# Designing a Minibinder Against Oxalocrotonate Tautomerase

The starting design was a helical minibinder of 89 residues that lay against oxalocrotonate tautomerase from Mycenaceae, mainly through its fourth helix.

Target: MPLHRFFVPTGLYTPEDKTAIAEAVTKLYSNPPISLPPSYVVVLFIELEKGNFFSGGKAIDGMARITIEHTARNFAPDDAARKRSFMDRYEKVIAPFTKNRGINWEVTVVDTDVSSLELSSKISLIVGLNRSFSGT

Starting design: SNYSPDEKKVMKLVAKIVLSKDKKEKAKAAKELIKVLEKLKKKVIEKGELPDKDIAMAGKIVLKLNKGFLSPEEVEKLQALIDFFEYLH

Co-folded model of the target and the binder:
């Protein structure tokens, strides 16, 4: 289930902005060819009170820090190229709410399942796939 | 493991593709695999039936093994199905 977290100062986005962002982000996955059911996409706004958001050791009020979680992303050929293509599409989707408003923004994509596992765990999954064909 | 009948069919078709030395046999099994994956996707959309996490991995193995037995259209379909099943989890 894709999970998007927007860490923002209170008041950076209106309720209308939040609705528009959530809809645009959901369409990234729900549009063809993927056609993921919209209910599988979760968007959270984590609002930080004045004086609780810092960059360069200074309190700021014009930044959005975004984290994207894809919990079940495994190894695939050309993962780096696919991640770059995703990031380019994501930047375009959020540009009306970030770049086009002169808001500083930063996005990190985190694959929390297999990509967060140690190398030994990835090797075990590959070996397990070979064994499962003999076990069925 | 508690694979459904359709999930077992996916695993059997992937094993055929892995083990076969015949490009035509791989191509036939791959066409059938895409149909079963589309059926599993349909069950998610219509019934909320989540397949095992191994289904996306099974698709990735076939895509990695492609040395010309998939058409460009089939590559695009298989990639979209892999993405669908990965984003479910």
């Amino acid at each position: 289930m894709p999970l998007h977290r927007f860490f923002v100062p209170t008041g950076l986005y209106t309720p209308e902005d939040k609705t528009a962002i959530a809809e645009a982000v959901t369409k990234l996955y729900s549009n063809p060819p993927i056609s993921l059911p919209p209910s599988y996409v979760v968007v959270l706004f984590i609002e930080l009170e004045k004086g609780n958001f810092f960059s360069g050791g200074k309190a700021i009020d014009g930044m959005a820090r975004i984290t994207i979680e894809h919990t079940a992303r495994n190894f695939a050929p050309d993962d780096a190229a696919r991640k770059r293509s995703f990031m380019d599409r994501y930047e375009k989707v959020i540009a009306p709410f970030t770049k086009n408003r002169g808001i500083n923004w930063e996005v990190t994509v985190v694959d929390t399942d297999v990509s967060s596992l140690e190398l030994s765990s990835k090797i075990s999954l590959i070996v397990g796939l070979n064994r499962s064909f003999s076990g069925t | 493991s508690n694979y459904s009948p359709d999930e077992k069919k996916v695993m059997k078709l992937v094993a055929k593709i892995v083990l076969s030395k015949d490009k035509k046999e791989k191509a036939k099994a791959a066409k059938e695999l895409i149909k079963v994956l589309e059926k599993l996707k349909k069950k998610v959309i219509e019934k909320g039936e989540l397949p095992d996490k191994d289904i996306a991995m099974a698709g990735k193995i076939v895509l990695k093994l492609n040395k010309g037995f998939l058409s460009p259209e089939e590559v695009e379909k298989l990639q979209a199905l892999i993405d669908f099943f990965e984003y479910l989890h």

The binder's Phe84, Tyr87 and Leu88 rested on a largely nonpolar stretch of the target between Ile34 and Tyr40. Nearby, the binder's Asp83 and Glu86 formed salt bridges with the target's Arg73. All structures and outcomes described here were computed, not measured. Each candidate was built from, and compared with, the best design so far, called the incumbent.

## 1. p.Gln79Tyr/p.Ile82Lys/p.Glu86Ile

In the binder's fourth helix, Gln79 lay against target Arg82, and Ile82 had no stable partner. Glu86 paired with target Arg73 and hydrogen-bonded to the backbone of target Asn74.

The candidate ranked lower. Tyr79 added a hydrogen bond to target Asp79, but Lys82 found no partner and Ile86 merely touched target Ala72. Losing the glutamate's polar contacts was a plausible cause.

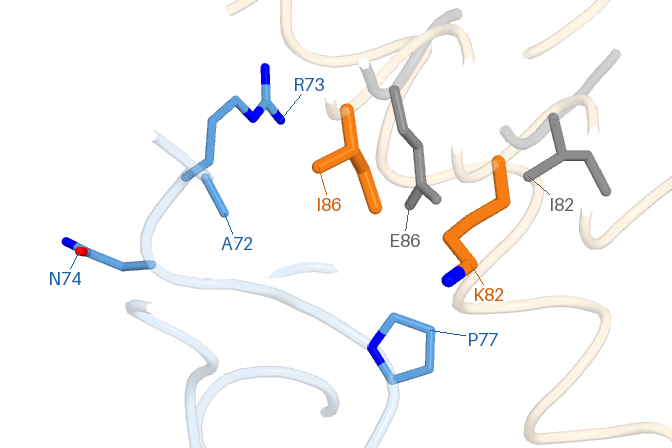
The changes p.Glu86Ile and p.Ile82Lys are shown near target Ala72, Arg73 and Asn74, with old side chains gray, new ones orange and target residues blue. In every panel, a dashed line is a polar contact in that particular model; the text counts only contacts that most of the models share.

## 2. p.Ile82Lys

Here the binder's unengaged Ile82 was replaced alone.

The ranking was essentially unchanged, and the starting design remained the incumbent. Lys82 formed a salt bridge with target Asp79, but exposed ion pairs often gain little over contact with water.

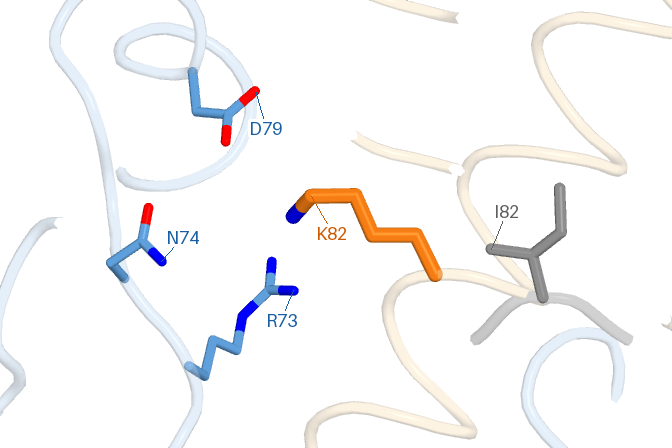
The change p.Ile82Lys is shown with target Arg73, Asn74 and Asp79.

## 3. p.Gln79Tyr/p.Glu86Ile

This candidate replaced the binder's Gln79, beside target Arg82, and Glu86, the partner of target Arg73.

Binding was predicted to weaken. Tyr79 reached target Ala76 and Asp78, while Ile86 lay against target Ala72 and Arg73. Isoleucine can neither balance arginine's charge nor hydrogen-bond through its side chain, which again cast suspicion on position 86.

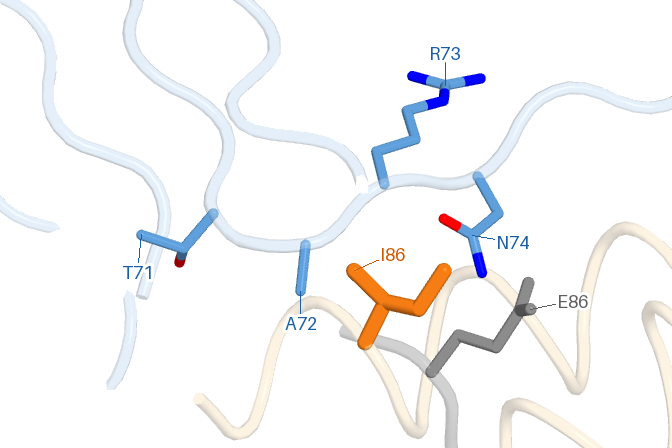
Target Thr71, Ala72, Arg73 and Asn74 accompany p.Glu86Ile.

## 4. p.Ala15Ile/p.Tyr87Asn

The binder's Ala15, in helix 1, made no lasting contact. Its Tyr87 nestled among target Pro2, Tyr29, Ile34, Leu36, His70 and Arg73, and shared a backbone hydrogen bond with target Met1.

The candidate ranked far lower and could not be placed reliably on the target. A small, polar asparagine probably left the ring's pocket unfilled, although neither change was tested alone.

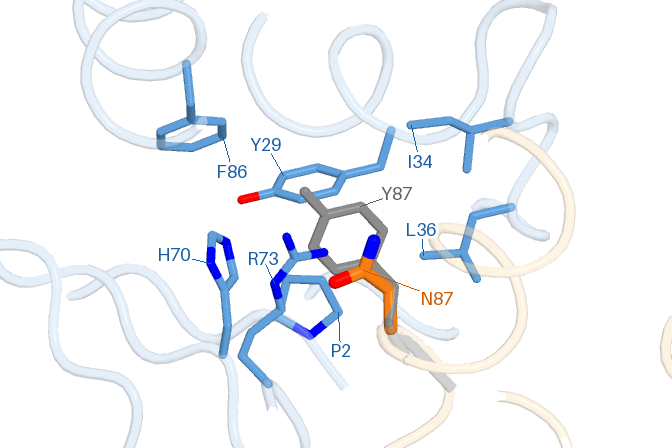
The p.Tyr87Asn variant is laid onto the earlier design's pose among target Pro2, Tyr29, Ile34, Leu36 and His70.

## 5. p.Ala56Gly/p.Asn66Arg/p.Val75Lys

The binder's Ala56 in helix 3, Asn66 in a loop and Val75 in helix 4 all lacked steady contact with the target.

Predicted binding stayed about level, and the changes were not kept. The new residues also remained unengaged, and the loss of binder Glu86's hydrogen bond to target Asn74 carried no evident cost.

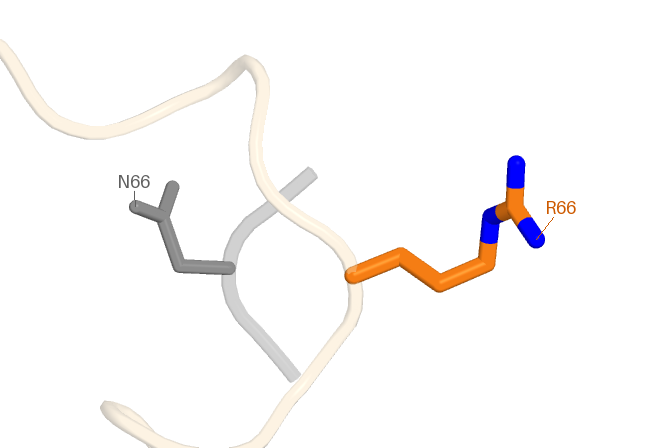
The old binder is laid onto the new pose at p.Asn66Arg, with no target residue close enough to draw.

## 6. p.Glu86Lys/p.Tyr87Arg/p.His89Gln

At the binder's C-terminus, Glu86 paired with target Arg73, Tyr87 filled its pocket, and His89 made backbone hydrogen bonds to target Met1 and Thr71.

Binding was predicted to weaken sharply, and no dependable binding mode emerged. Added positive charge beside target Arg73 and removal of the aromatic ring could both have contributed.

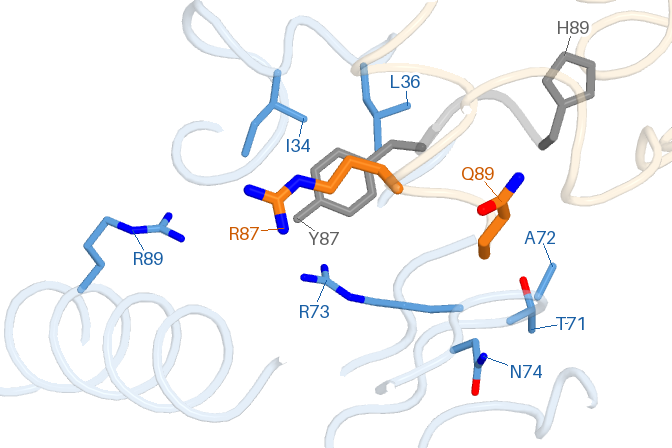
The changes p.Tyr87Arg and p.His89Gln appear with target Ile34, Leu36, Ala72 and Arg73.

## 7. p.Glu86Trp/p.His89Val

Besides their polar contacts, the binder's Glu86 lay along target Arg73 and its His89 along target Ala72.

The modelled interface deteriorated. Val89 preserved the histidine's contacts, and Trp86 spread over target Ala72, Asn74 and Phe75. However, both binder Glu86's and Asp83's salt bridges to target Arg73 were gone, suggesting that bulk was a poor substitute for charge.

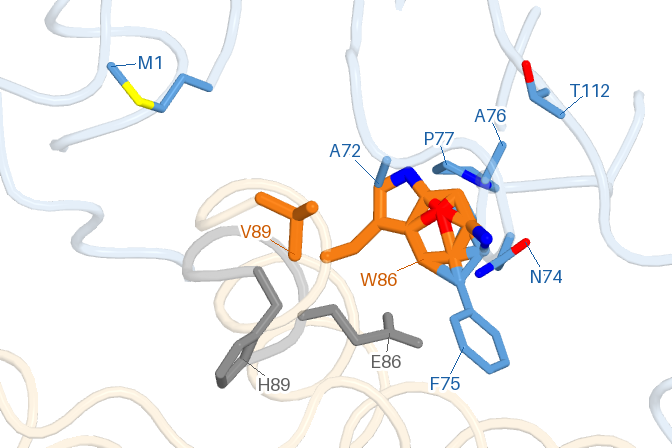
Target Met1, Ala72, Asn74 and Phe75 are drawn with p.Glu86Trp and p.His89Val.

## 8. p.Lys60Leu/p.Tyr87Ala

The binder's Lys60, in helix 3, hydrogen-bonded to the backbone of target Asn74, while Tyr87 occupied the pocket by target Leu36.

This candidate ranked far below the incumbent, its placement uncertain. Every candidate to lose the ring at position 87 had now fared this way, making an emptied pocket the likelier explanation.

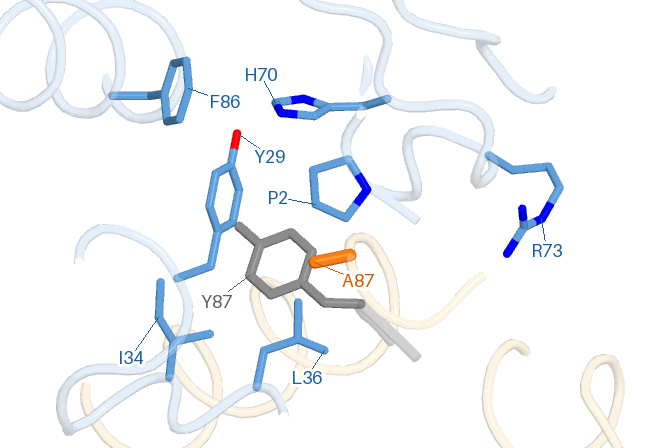
The change p.Tyr87Ala is shown amid target Pro2, Tyr29, Ile34, Leu36 and His70.

## 9. p.Gln79Tyr/p.Ala80Ile/p.Ile82Lys

Along the binder's fourth helix, Gln79 touched target Arg82, Ala80 touched target Pro33, and Ile82 was free.

The candidate was predicted to bind more tightly and became the incumbent. In a shifted pose, Ile80 covered target Pro33 and Ile34, and Tyr79 lay against target Ala76, Asp78 and Arg82. Lys82 bonded to target Asp79 and the Asn74 backbone, despite approaching the like-charged target Arg73. Fuller nonpolar packing with Glu86 retained may have helped, but no single change could be credited.

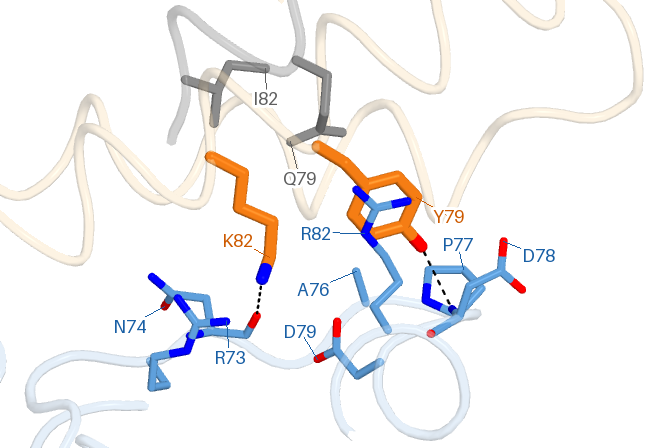
The changes p.Gln79Tyr and p.Ile82Lys appear with target Asn74, Ala76, Asp78, Asp79 and Arg82.

## 10. p.Val14Gln

The binder's Val14, in helix 1, had no persistent contact with the target.

The change was predicted to weaken binding. Gln14 was equally unengaged, but the pose moved and binder Lys82 lost its hold on target Asn74. The contacts did not explain why; a polar residue may have disturbed the binder's own packing.

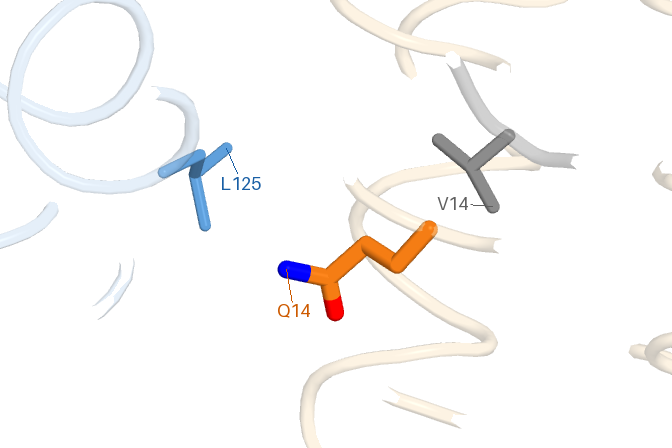
The change p.Val14Gln is shown with target Leu125.

## 11. p.Lys60Leu

In the incumbent, the binder's Lys60 now lay against target Asn74 and Phe75.

The modelled interface improved, and the change was carried forward. Leu60 had no steady contact itself, but the pose shifted, bringing binder Val14 and Val18 onto target Ile126 and Val127, and binder Met57 onto target Phe75. The benefit thus seemed indirect. It also supported blaming position 87 for candidate 8, although the background differed.

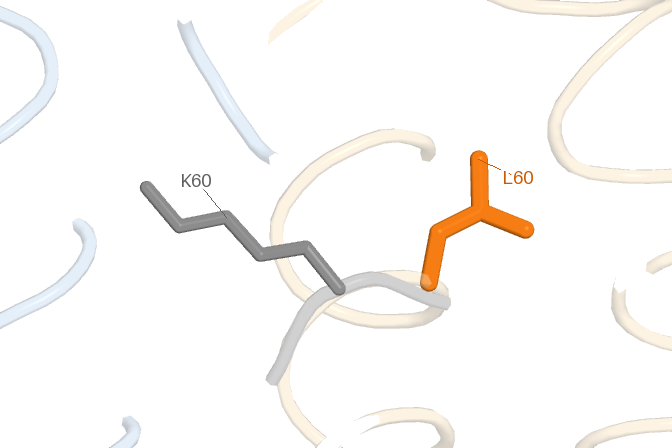
For p.Lys60Leu, the old binder is laid onto the new pose, with no target residue within drawing range.

## 12. p.Ala58Asp

The binder's Ala58, in helix 3, just grazed target Ile126.

The candidate ranked lower. Asp58 hydrogen-bonded to target Ser120 and met target Ile123, but the pose moved and binder Val14 and Val18 lost their packing. A charge beside this nonpolar surface probably cost more than the new bonds repaid.

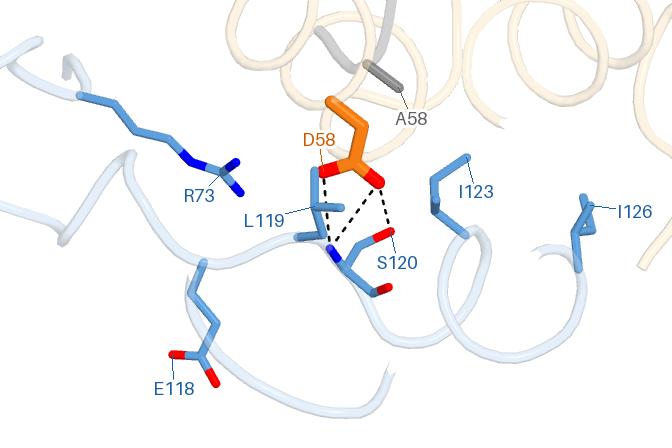
Target Leu119, Ser120, Ile123 and Ile126 are drawn around p.Ala58Asp.

## 13. p.Val14Ile

The binder's Val14 rested on target Ile126.

Predicted binding hardly changed, so valine stayed. Ile14 touched the same residue, suggesting that either branched, nonpolar side chain sufficed.

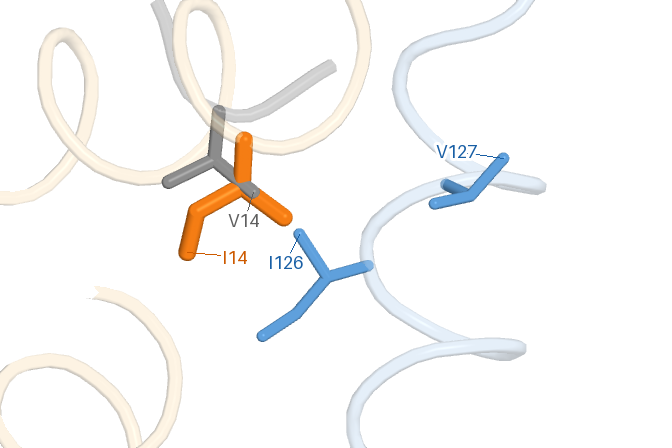
The change p.Val14Ile is shown beside target Ile126 and Val127.

## 14. p.Tyr79Ala/p.Tyr87Phe/p.Leu88Phe

The binder's Tyr79 leaned on target Arg82, Tyr87 sat in its pocket, and Leu88 touched target Leu36 and Tyr40.

The modelled interface deteriorated severely. Ala79 scarcely reached target Arg82, Phe87 stayed in the pocket but lost target Arg73, and Phe88 kept the leucine's partners. Binder helix 3 also lost contact with target Phe75. The missing ring at 79, the missing hydroxyl at 87 or extra bulk at 88 could each have mattered.

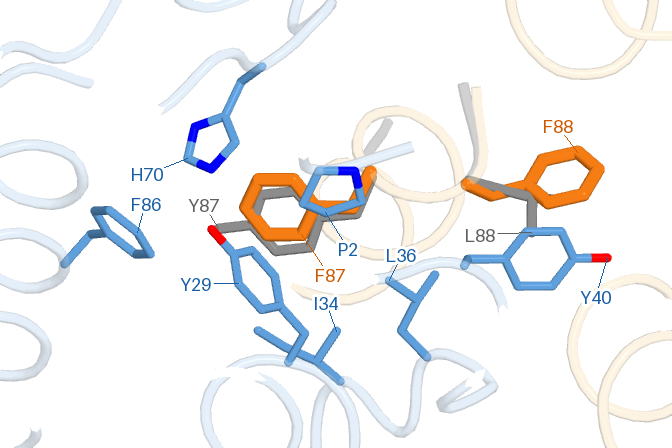
The changes p.Tyr87Phe and p.Leu88Phe appear with target Tyr29, Ile34, Leu36, Tyr40 and His70.

## 15. p.Gly59Val/p.Asn66Arg

Neither the binder's Gly59, in helix 3, nor its loop residue Asn66 consistently touched the target.

The pair was predicted to strengthen binding, giving a new incumbent. Val59 remained out of contact and Arg66 only brushed target Asp78. Elsewhere, binder Tyr3 gained target Leu129, and binder Lys8 and Lys12 gained target Phe133. Replacing a flexible glycine may have steadied the helical bundle, though that change was not isolated.

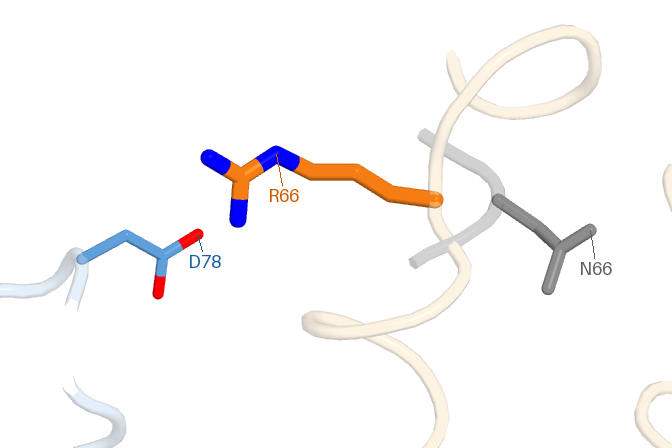
The change p.Asn66Arg is shown with target Asp78.

## 16. p.Met57Gln/p.Leu88Met

The binder's Met57, in helix 3, touched target Asn74 and Lys122, while Leu88 lay on target Leu36 and Tyr40.

The candidate was predicted to bind more weakly. Met88 kept the same partners, but Gln57 moved to target Leu119, and binder helix 1 lost target Asn130 and Phe133. The more polar residue at 57 may have unsettled this face, though Met88 could not be excluded.

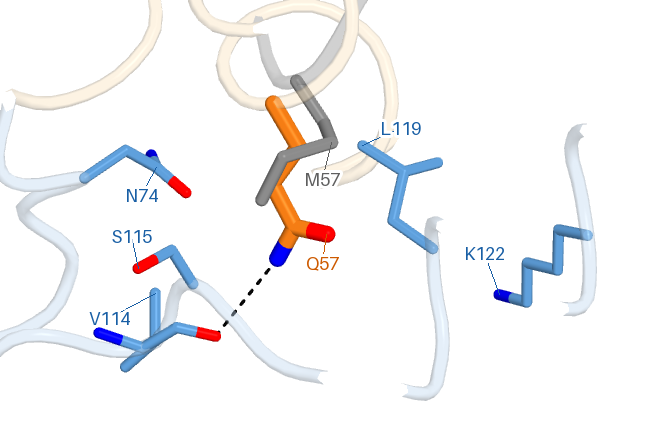
Target Asn74, Leu119 and Lys122 are drawn around p.Met57Gln.

## The final design

Candidate 15 was the best overall, ranking far above the start with a confidently predicted interface. It carried p.Gly59Val/p.Lys60Leu/p.Asn66Arg/p.Gln79Tyr/p.Ala80Ile/p.Ile82Lys.

Final design: SNYSPDEKKVMKLVAKIVLSKDKKEKAKAAKELIKVLEKLKKKVIEKGELPDKDIAMAVLIVLKLRKGFLSPEEVEKLYILKDFFEYLH

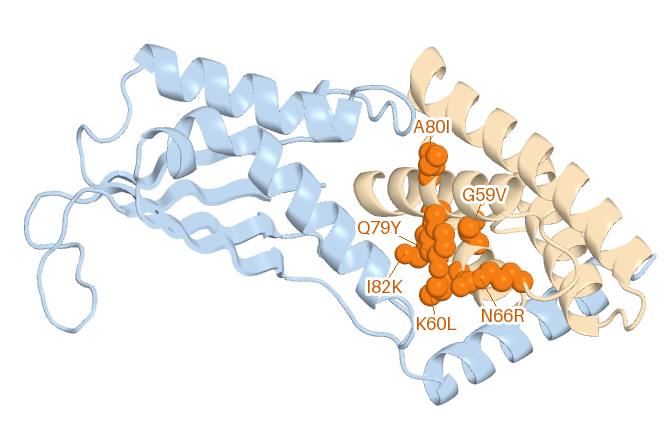
The final complex shows the target in pale blue, the binder in pale orange and side chains differing from the start as orange spheres.

## What the predictions favored

The predictions favored a tyrosine at binder position 87, filling the pocket around target Tyr29, Leu36 and His70 and hydrogen-bonding to target Arg73. They also favored acidic residues at binder 83 and 86 to pair with that arginine. In the best design, binder Ile80, Phe84 and Leu88 covered the target from Pro33 to Tyr40, while binder Tyr79 leaned on target Arg82.

A second, largely nonpolar face joined binder helices 1 and 3, including Val14, Val18, Met57 and Leu60, to the target's helical stretch from Leu119 to Phe133. Leucine was preferred to lysine at binder 60, and valine or isoleucine suited 14.

The changes to avoid, on these predictions, were loss of the ring at binder 87, loss of the acid at 86, glutamine at 14 and aspartate at 58, although the first two were only tested alongside other changes.